Q: What chemical problem does this site pose for a binder?

A: The target, a DUF6985 domain-containing protein from Labrys monachus, mixes acidic side chains with aromatic and aliphatic ones across strands, loops and a short helical stretch. A binder has to cover greasy surface without stranding the charges beside it. All structures and outcomes here are model predictions, untested by experiment.

Q: The target sequence is: MITKLNDPVFGELDQTEWAWIRNYRVSMFGESKEVELEVEWEEPDILPSTEQQETFLKFDRNKNKCFSDIENAIYKYYLSILNNLRNDLGDSADELMPIVSDVNGLKDLVSLQAIIIKPHYGIWENKIVFLLDCTWDTSLGLGVAMIDNKVTEVGEQDIVL

The starting minibinder, our first baseline, is: MSRSERRVLRILYHYVKRAERGINVNLGEDLAYLDRRAAGFESPRAREMYARLRAELLRVLAR

Backbone model:
């Protein structure tokens, strides 16, 4: 039984029920913070795979571009849902879903909370999932999926998990 | 444990994490949905993990 692991690529990891975890520093929307990095497994006590290590290294070496792409994808998604949801919100729209002029307008609306390196298995090959809080959906939140360092999905978290 | 079971458990886990951060979550509808999904679990481990996470959620929300 392993509760801590020192992985040659990920460093020191703590065990949970479905992943090895550590803190990871990111910069997003002009804010630097630490978030949870999860290296997910299919079975308990399975060590991070070489493929998960490679996926992480490719992301980590290009993280500024990856986060820029993620920010722009979230902005495009926000604009795509904005009119319908603002109409539903009525007088609350300016508080919960303000009209913004650029990607930086999202900085007070979304906040990254977790990064998940998926098991290298079938549809999850080279897949990283980003979980965010957002002001307009406190129940399901916001999620972004990236495959081979390219954003492939933006939506509610259950879509990307 | 199946992919479907893992997905439900991960949704509940991150729901707990949002609640721990003080984010107001819609407990009634979201939890009822997750409970319906968990009623179909076949894995005993998945059922046990679900029960633990569910109890943790309620404990956090009672604070």
């Amino acid at each position: 039984m392993i509760t801590k692991l020192n992985d040659p690529v990920f460093g020191e990891l703590d065990q949970t029920e479905w992943a090895w975890i550590r803190n990871y520093r990111v910069s997003m929307f002009g804010e630097s913070k630490e978030v949870e990095l999860e290296v997910e497994w299919e079975e308990p006590d399975i060590l991070p795979s070489t493929e998960q290590q490679e996926t992480f290294l490719k992301f980590d070496r290009n993280k500024n571009k990856c986060f820029s792409d993620i920010e722009n994808a979230i902005y495009k998604y926000y604009l795509s849902i904005l009119n319908n949801l603002r109409n539903d919100l009525g007088d609350s729209a300016d508080e919960l879903m303000p009209i913004v002029s650029d990607v930086n307008g999202l900085k007070d609306l979304v906040s990254l909370q977790a990064i998940i390196i998926k098991p290298h298995y079938g549809i999850w090959e080279n897949k990283i999932v980003f979980l965010l809080d957002c002001t307009w959906d406190t129940s399901l939140g916001l999620g972004v999926a990236m495959i081979d360092n390219k954003v492939t999905e933006v939506g509610e978290q259950d879509i990307v998990l | 444990m199946s992919r479907s079971e893992r997905r439900v458990l991960r949704i509940l886990y991150h729901y707990v994490k949002r609640a721990e951060r003080g984010i107001n979550v819609n407990l009634g509808e979201d939890l009822a949905y997750l409970d319906r999904r968990a009623a179909g679990f076949e894995s005993p481990r998945a059922r046990e993990m679900y029960a633990r996470l569910r109890a943790e959620l309620l404990r956090v929300l009672a604070r």

What does R3→E/I11→R, in the binder's first helix, do?

A: The variant ranks about level with the start, which stays the baseline. Neither can be placed reliably on the target, so there are no contacts to compare.

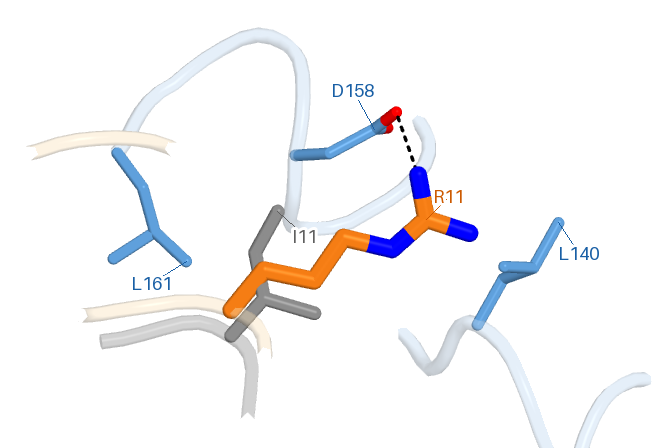
Binder replacement I11→R with target L140, D158 and L161, the old side chain gray, the new one orange and the target's residues blue. In every panel, a dashed line is a polar contact in that particular model; a bond that most other predictions lack is treated as absent in the text.

Q: What about G22→S, in the loop after that helix?

A: It is predicted to boost binding greatly and becomes the baseline. The binder now has a credible pose, with S22 against target T138. That contact hardly explains so large a gain; serine may also restrict a loop that glycine leaves flexible.

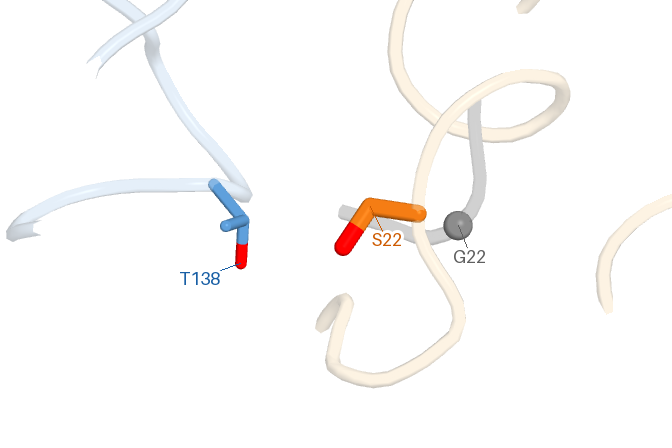
G22→S near target T138, with the old binder overlaid on the new pose.

Q: And R7→E, in the first helix?

A: This comes out far behind in the prediction. Binder R7 lies against target L161 and hydrogen-bonds to the backbone of D158 and L161. Glutamate cannot donate those bonds and brings negative charge to an acidic surface, and the pose becomes uncertain.

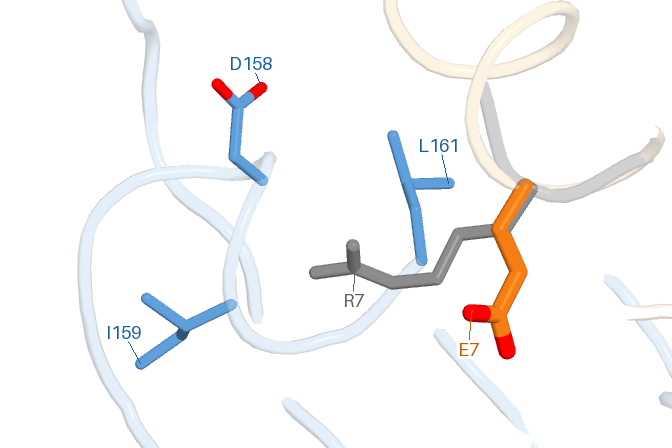
R7→E overlaid on the earlier pose, with target D158, I159 and L161.

Q: How does R10→K/H14→W, midway along that helix, fare?

A: It ranks better, and both replacements carry forward. Binder K10 keeps arginine's salt bridges to target E38 and E40 and its contact with W18, though it no longer rests against E40. Binder W14 adds target A114 to the L131 and L161 that histidine touches. The larger ring plausibly covers this hydrophobic patch better, but neither replacement is assessed alone.

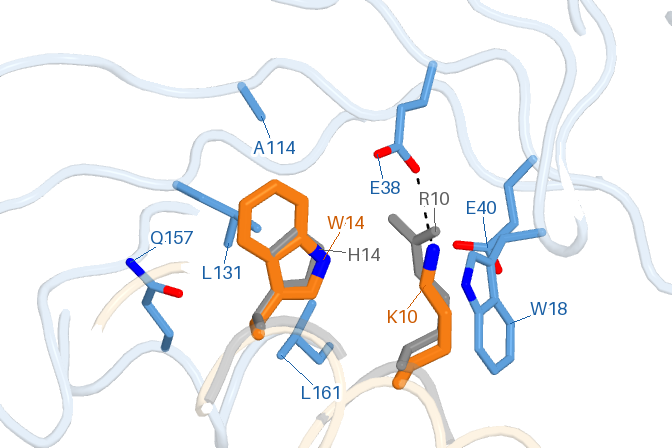
R10→K/H14→W with target W18, E38, E40, A114, L131 and L161.

Q: What does R7→A do?

A: It is predicted to be very harmful. Alanine cannot make arginine's bonds to the backbone of target D158 and L161, and again no reliable pose emerges. Since a neutral residue also fares badly, the problem is probably losing arginine, beyond any repulsion from glutamate.

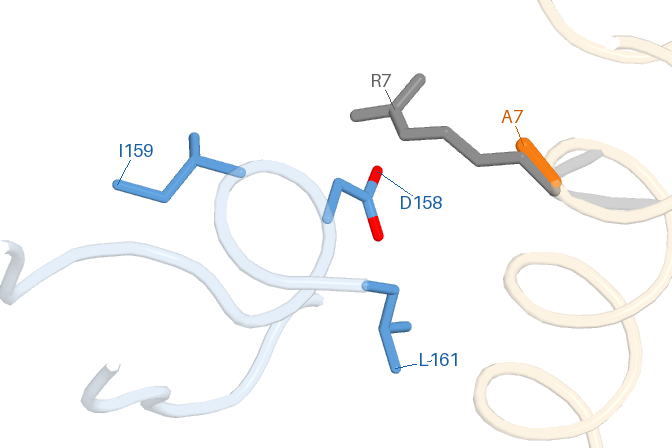
R7→A overlaid on the earlier pose, with target D158, I159 and L161.

Q: And K10→R/D30→E, spanning the first and second helices?

A: The pair comes out ahead in the prediction and joins the baseline. Restored R10 again lies along target E40 while bridging to E38 and E40, and binder R6 gains contact with target W18 and a salt bridge to E40. Binder E30 touches target L140, as aspartate does. The contacts hint at arginine's broad charged group, but the credit cannot be divided.

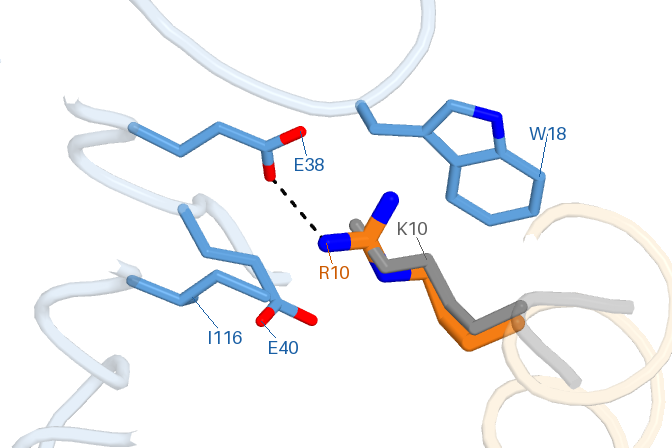
K10→R with target W18, E38, E40 and I116.

Q: What about R21→N/E30→R, at the end of the first helix and in the second?

A: This variant ranks far worse. Binder R21 rests against target Q113 and pairs with D133, whereas the short, neutral asparagine only grazes them. Binder R30 keeps target L140 and adds salt bridges to E156 and D158, yet these do not rescue the variant. Either replacement could contribute to the drop.

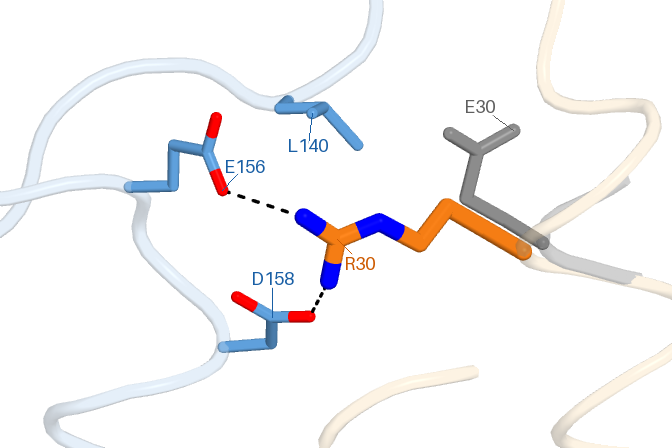
E30→R with target L140, E156 and D158.

Q: How about W14→Y, in the first helix?

A: It is predicted to diminish binding. In this baseline, binder W14 covers target A114, I116, L131 and L161. Tyrosine hydrogen-bonds to target E38 but loses A114, suggesting that hydrophobic coverage is worth more here than an added polar bond.

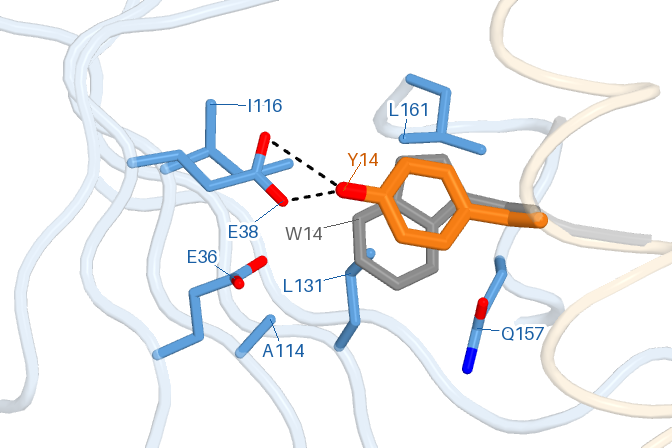
W14→Y with target E38, A114, I116, L131 and L161.

Q: And R6→F/N26→K, in the first helix and the following loop?

A: The pair is predicted to be harmless, with no gain, so the baseline stands. Binder F6 gives up arginine's salt bridge to target E40 and its bond to the W41 backbone, but spreads over W18, E40, W41, E42 and W124. Aromatic contact may offset the lost polar bonds. Binder K26 keeps asparagine's hydrogen bond to target S139, which uses the binder's backbone.

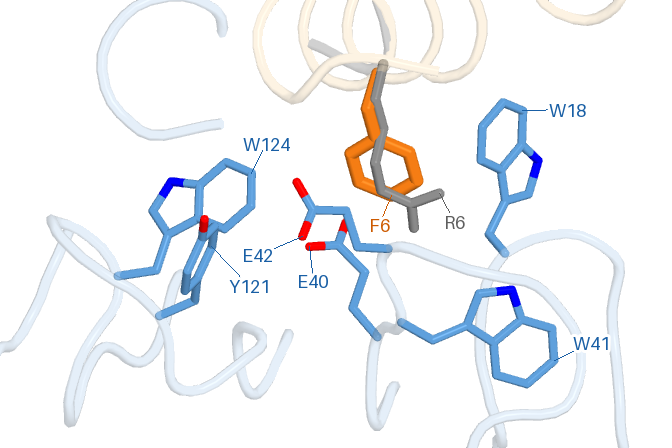
R6→F with target W18, E40, W41, E42 and W124.

Q: What happens with R18→L, late in the first helix?

A: Leucine comes out behind in the prediction. Binder R18 hydrogen-bonds to target Q157 and the S139 backbone while lying against L140 and Q157. Leucine nestles against target T138, S139 and L140 but cannot make those bonds, which probably accounts for the cost.

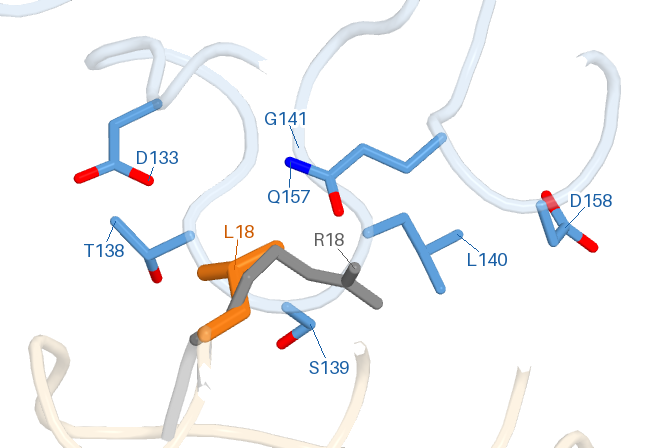
R18→L with target T138, S139, L140 and Q157.

Q: And W14→R/G28→A, in the first and second helices?

A: Together they are predicted to diminish binding sharply. Binder R14 forms a salt bridge with target E38 and keeps L131 and L161, but loses tryptophan's contacts with A114 and I116. Binder position 28 has no consistent target contact either way. Lost hydrophobic cover would fit the tyrosine result, though alanine may share the blame.

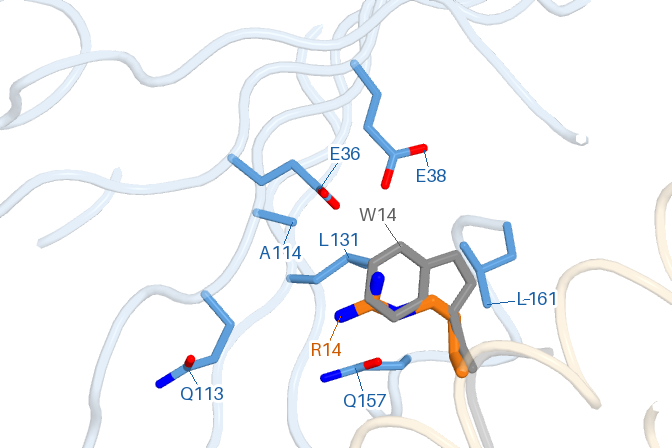
W14→R with target E38, A114, L131 and L161.

Q: What about R6→N/R10→Q, a helical turn apart?

A: The variant falls far behind in the prediction. Binder N6 only brushes target E40 and Y121, and binder Q10 keeps just a contact with E40. Both arginines' salt bridges and their contacts with target W18 disappear, probably leaving the acidic strand short of partners.

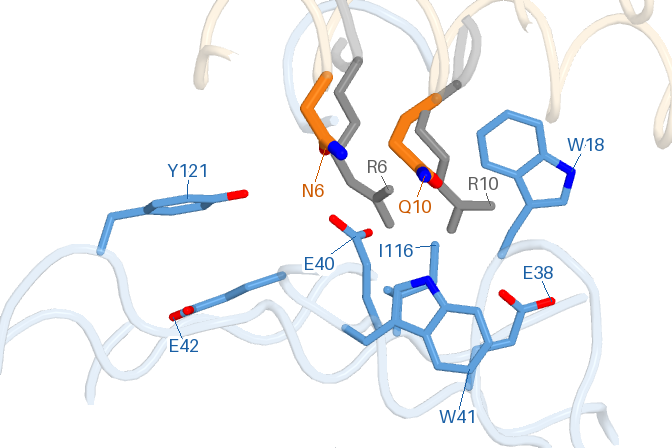
R6→N/R10→Q with target W18, E38, E40, E42 and Y121.

Q: How does R3→K, near the binder's amino terminus, fare?

A: It ranks about the same and is not carried forward. Lysine keeps arginine's contact with target Y121 but loses the salt bridge to E42, so that bridge appears dispensable.

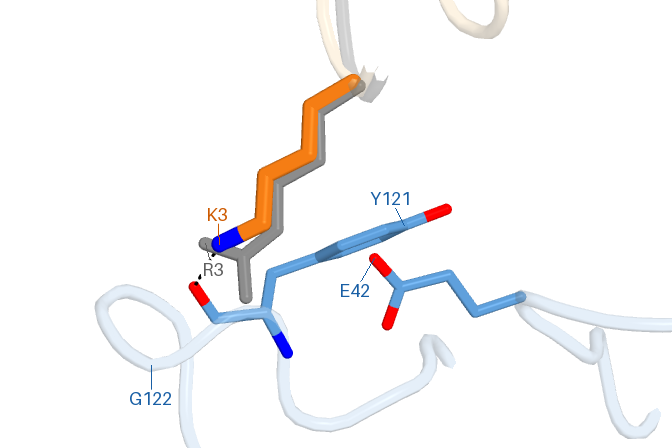
R3→K with target E42, Y121 and G122.

Q: And Y13→I, in the middle of the first helix?

A: Isoleucine is predicted to be very harmful. Both side chains touch target W18, but binder R6 now loses its contacts with W18 and E40, including the salt bridge. Tyrosine's flat ring may seat the helix in a way that a branched side chain cannot.

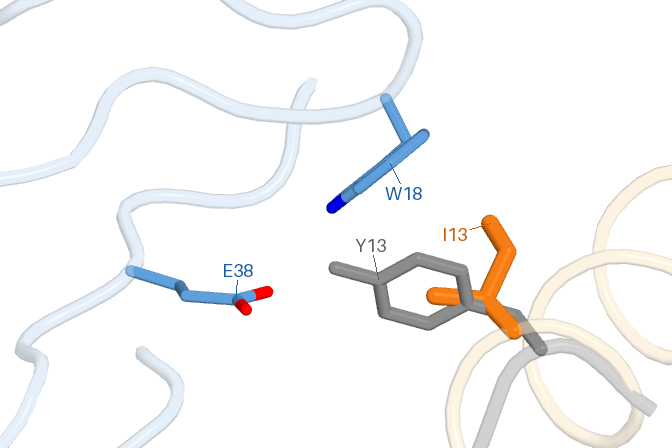
Y13→I with target W18 and E38.

Q: What about Y15→F/R45→V, in the first and third helices?

A: This pair ranks much worse. Binder Y15 touches and hydrogen-bonds to target D158; phenylalanine, lacking the hydroxyl, contacts L140 instead. Binder position 45 makes no lasting target contact with either residue. The lost bond is a plausible cause, but valine could also destabilize its helix.

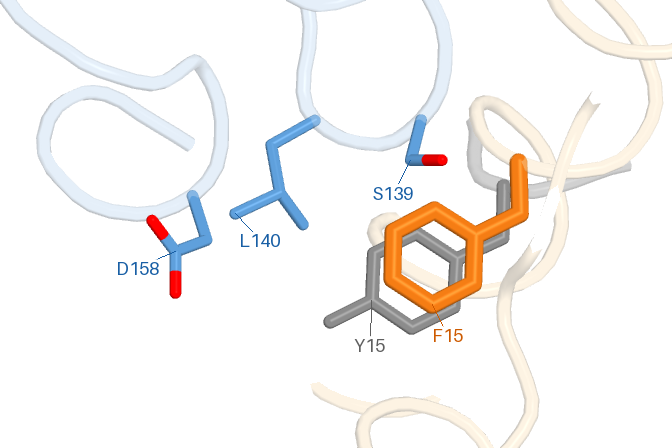
Y15→F with target S139, L140 and D158.

Q: And R10→Y/R18→K, both in the first helix?

A: A large loss of binding is predicted. Binder Y10 touches target W18, E40, I116 and L161, but trades two salt bridges for a hydrogen bond to E38. Binder K18 leaves target Q157 and L140 for a salt bridge to D133 and a bond to the T138 backbone. The new contacts apparently do not compensate, though the two effects cannot be separated.

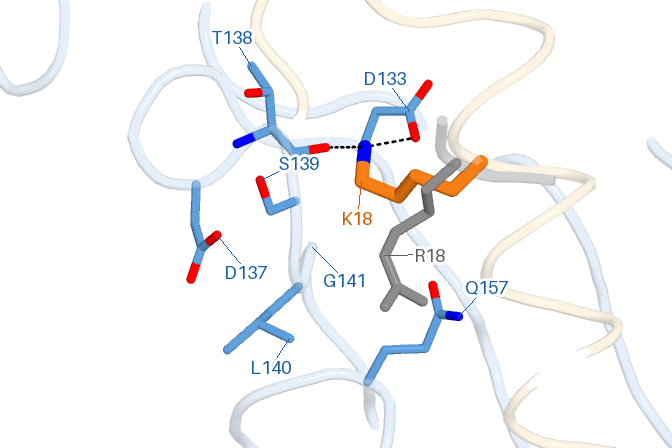
R18→K with target D133, T138, S139, L140 and Q157.

Q: What does R6→L/Y13→E, along that same helix, do?

A: It comes out far behind in the prediction. Binder L6 touches target W18 and W124 but loses arginine's links to E40, W41 and E42, covering less than phenylalanine does. Binder E13 still touches target W18 and adds a hydrogen bond to it, but replaces a ring with negative charge near acidic residues. Both could be costly.

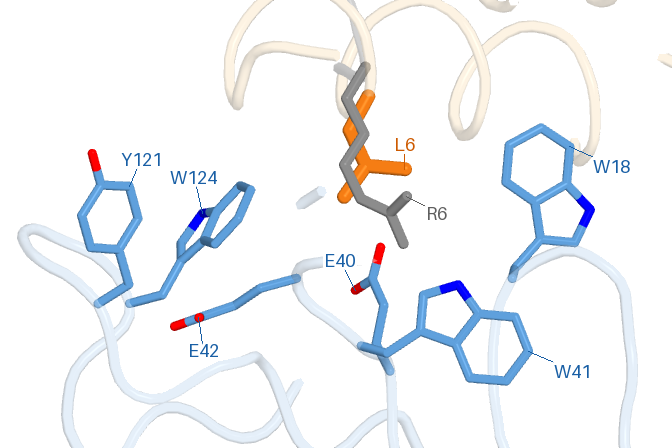
R6→L with target W18, E40, W41, E42 and W124.

Q: And Y13→W?

A: Tryptophan ranks worse, though by less than isoleucine. It keeps tyrosine's contact with target W18, while binder I11 loses target D158 and binder R18 shifts from the S139 backbone toward L132 and D133. The contacts give no clear cause; a ring may help here, with tyrosine's size fitting best.

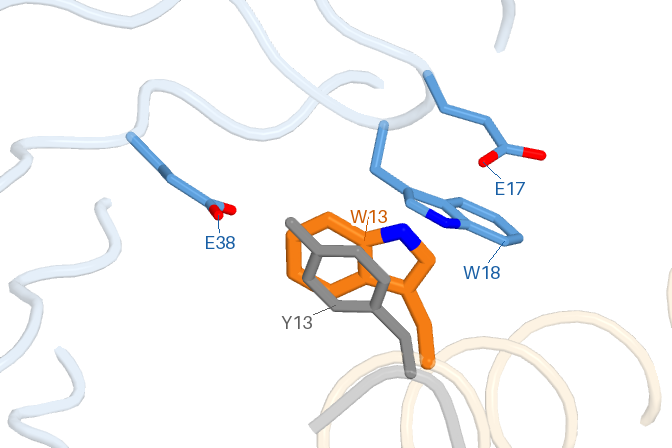
Y13→W with target E17, W18 and E38.

Q: Which design is best overall?

A: The baseline carrying H14→W/G22→S/D30→E, with position 10 back at arginine. It ranks far better than the start and has a confidently predicted interface. Its sequence is: MSRSERRVLRILYWYVKRAERSINVNLGEELAYLDRRAAGFESPRAREMYARLRAELLRVLAR

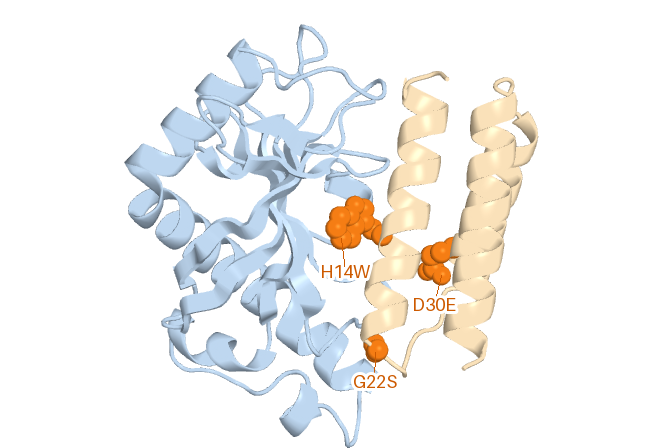
The final complex, target pale blue and binder pale orange, with side chains that differ from the start as orange spheres.

Q: What does this target want from a binder?

A: The predictions favor one helix with long, positive side chains around an aromatic center. Single replacements support binder R7 against the backbone of target D158 and L161, R18 bonding to target S139 and Q157, Y13 against target W18, and W14 over the target's A114, I116, L131 and L161 patch. They also favor serine over glycine at binder position 22, although its contact with target T138 does not persist in the final design.

Paired replacements suggest, less firmly, keeping a positive charge at binder position 10 for target E38 and E40, binder R21 for target D133, and the binder Y15 hydroxyl for target D158. The binder is more tolerant at position 3, which accepts lysine, and at position 6, where phenylalanine paired with K26 holds level.

The predictions disfavor removing the arginine at binder position 7 or 18, swapping the tyrosine at 13, and trading hydrophobic cover at 14 for a polar bond. Even on this acidic surface, an extra salt bridge does not guarantee a better prediction.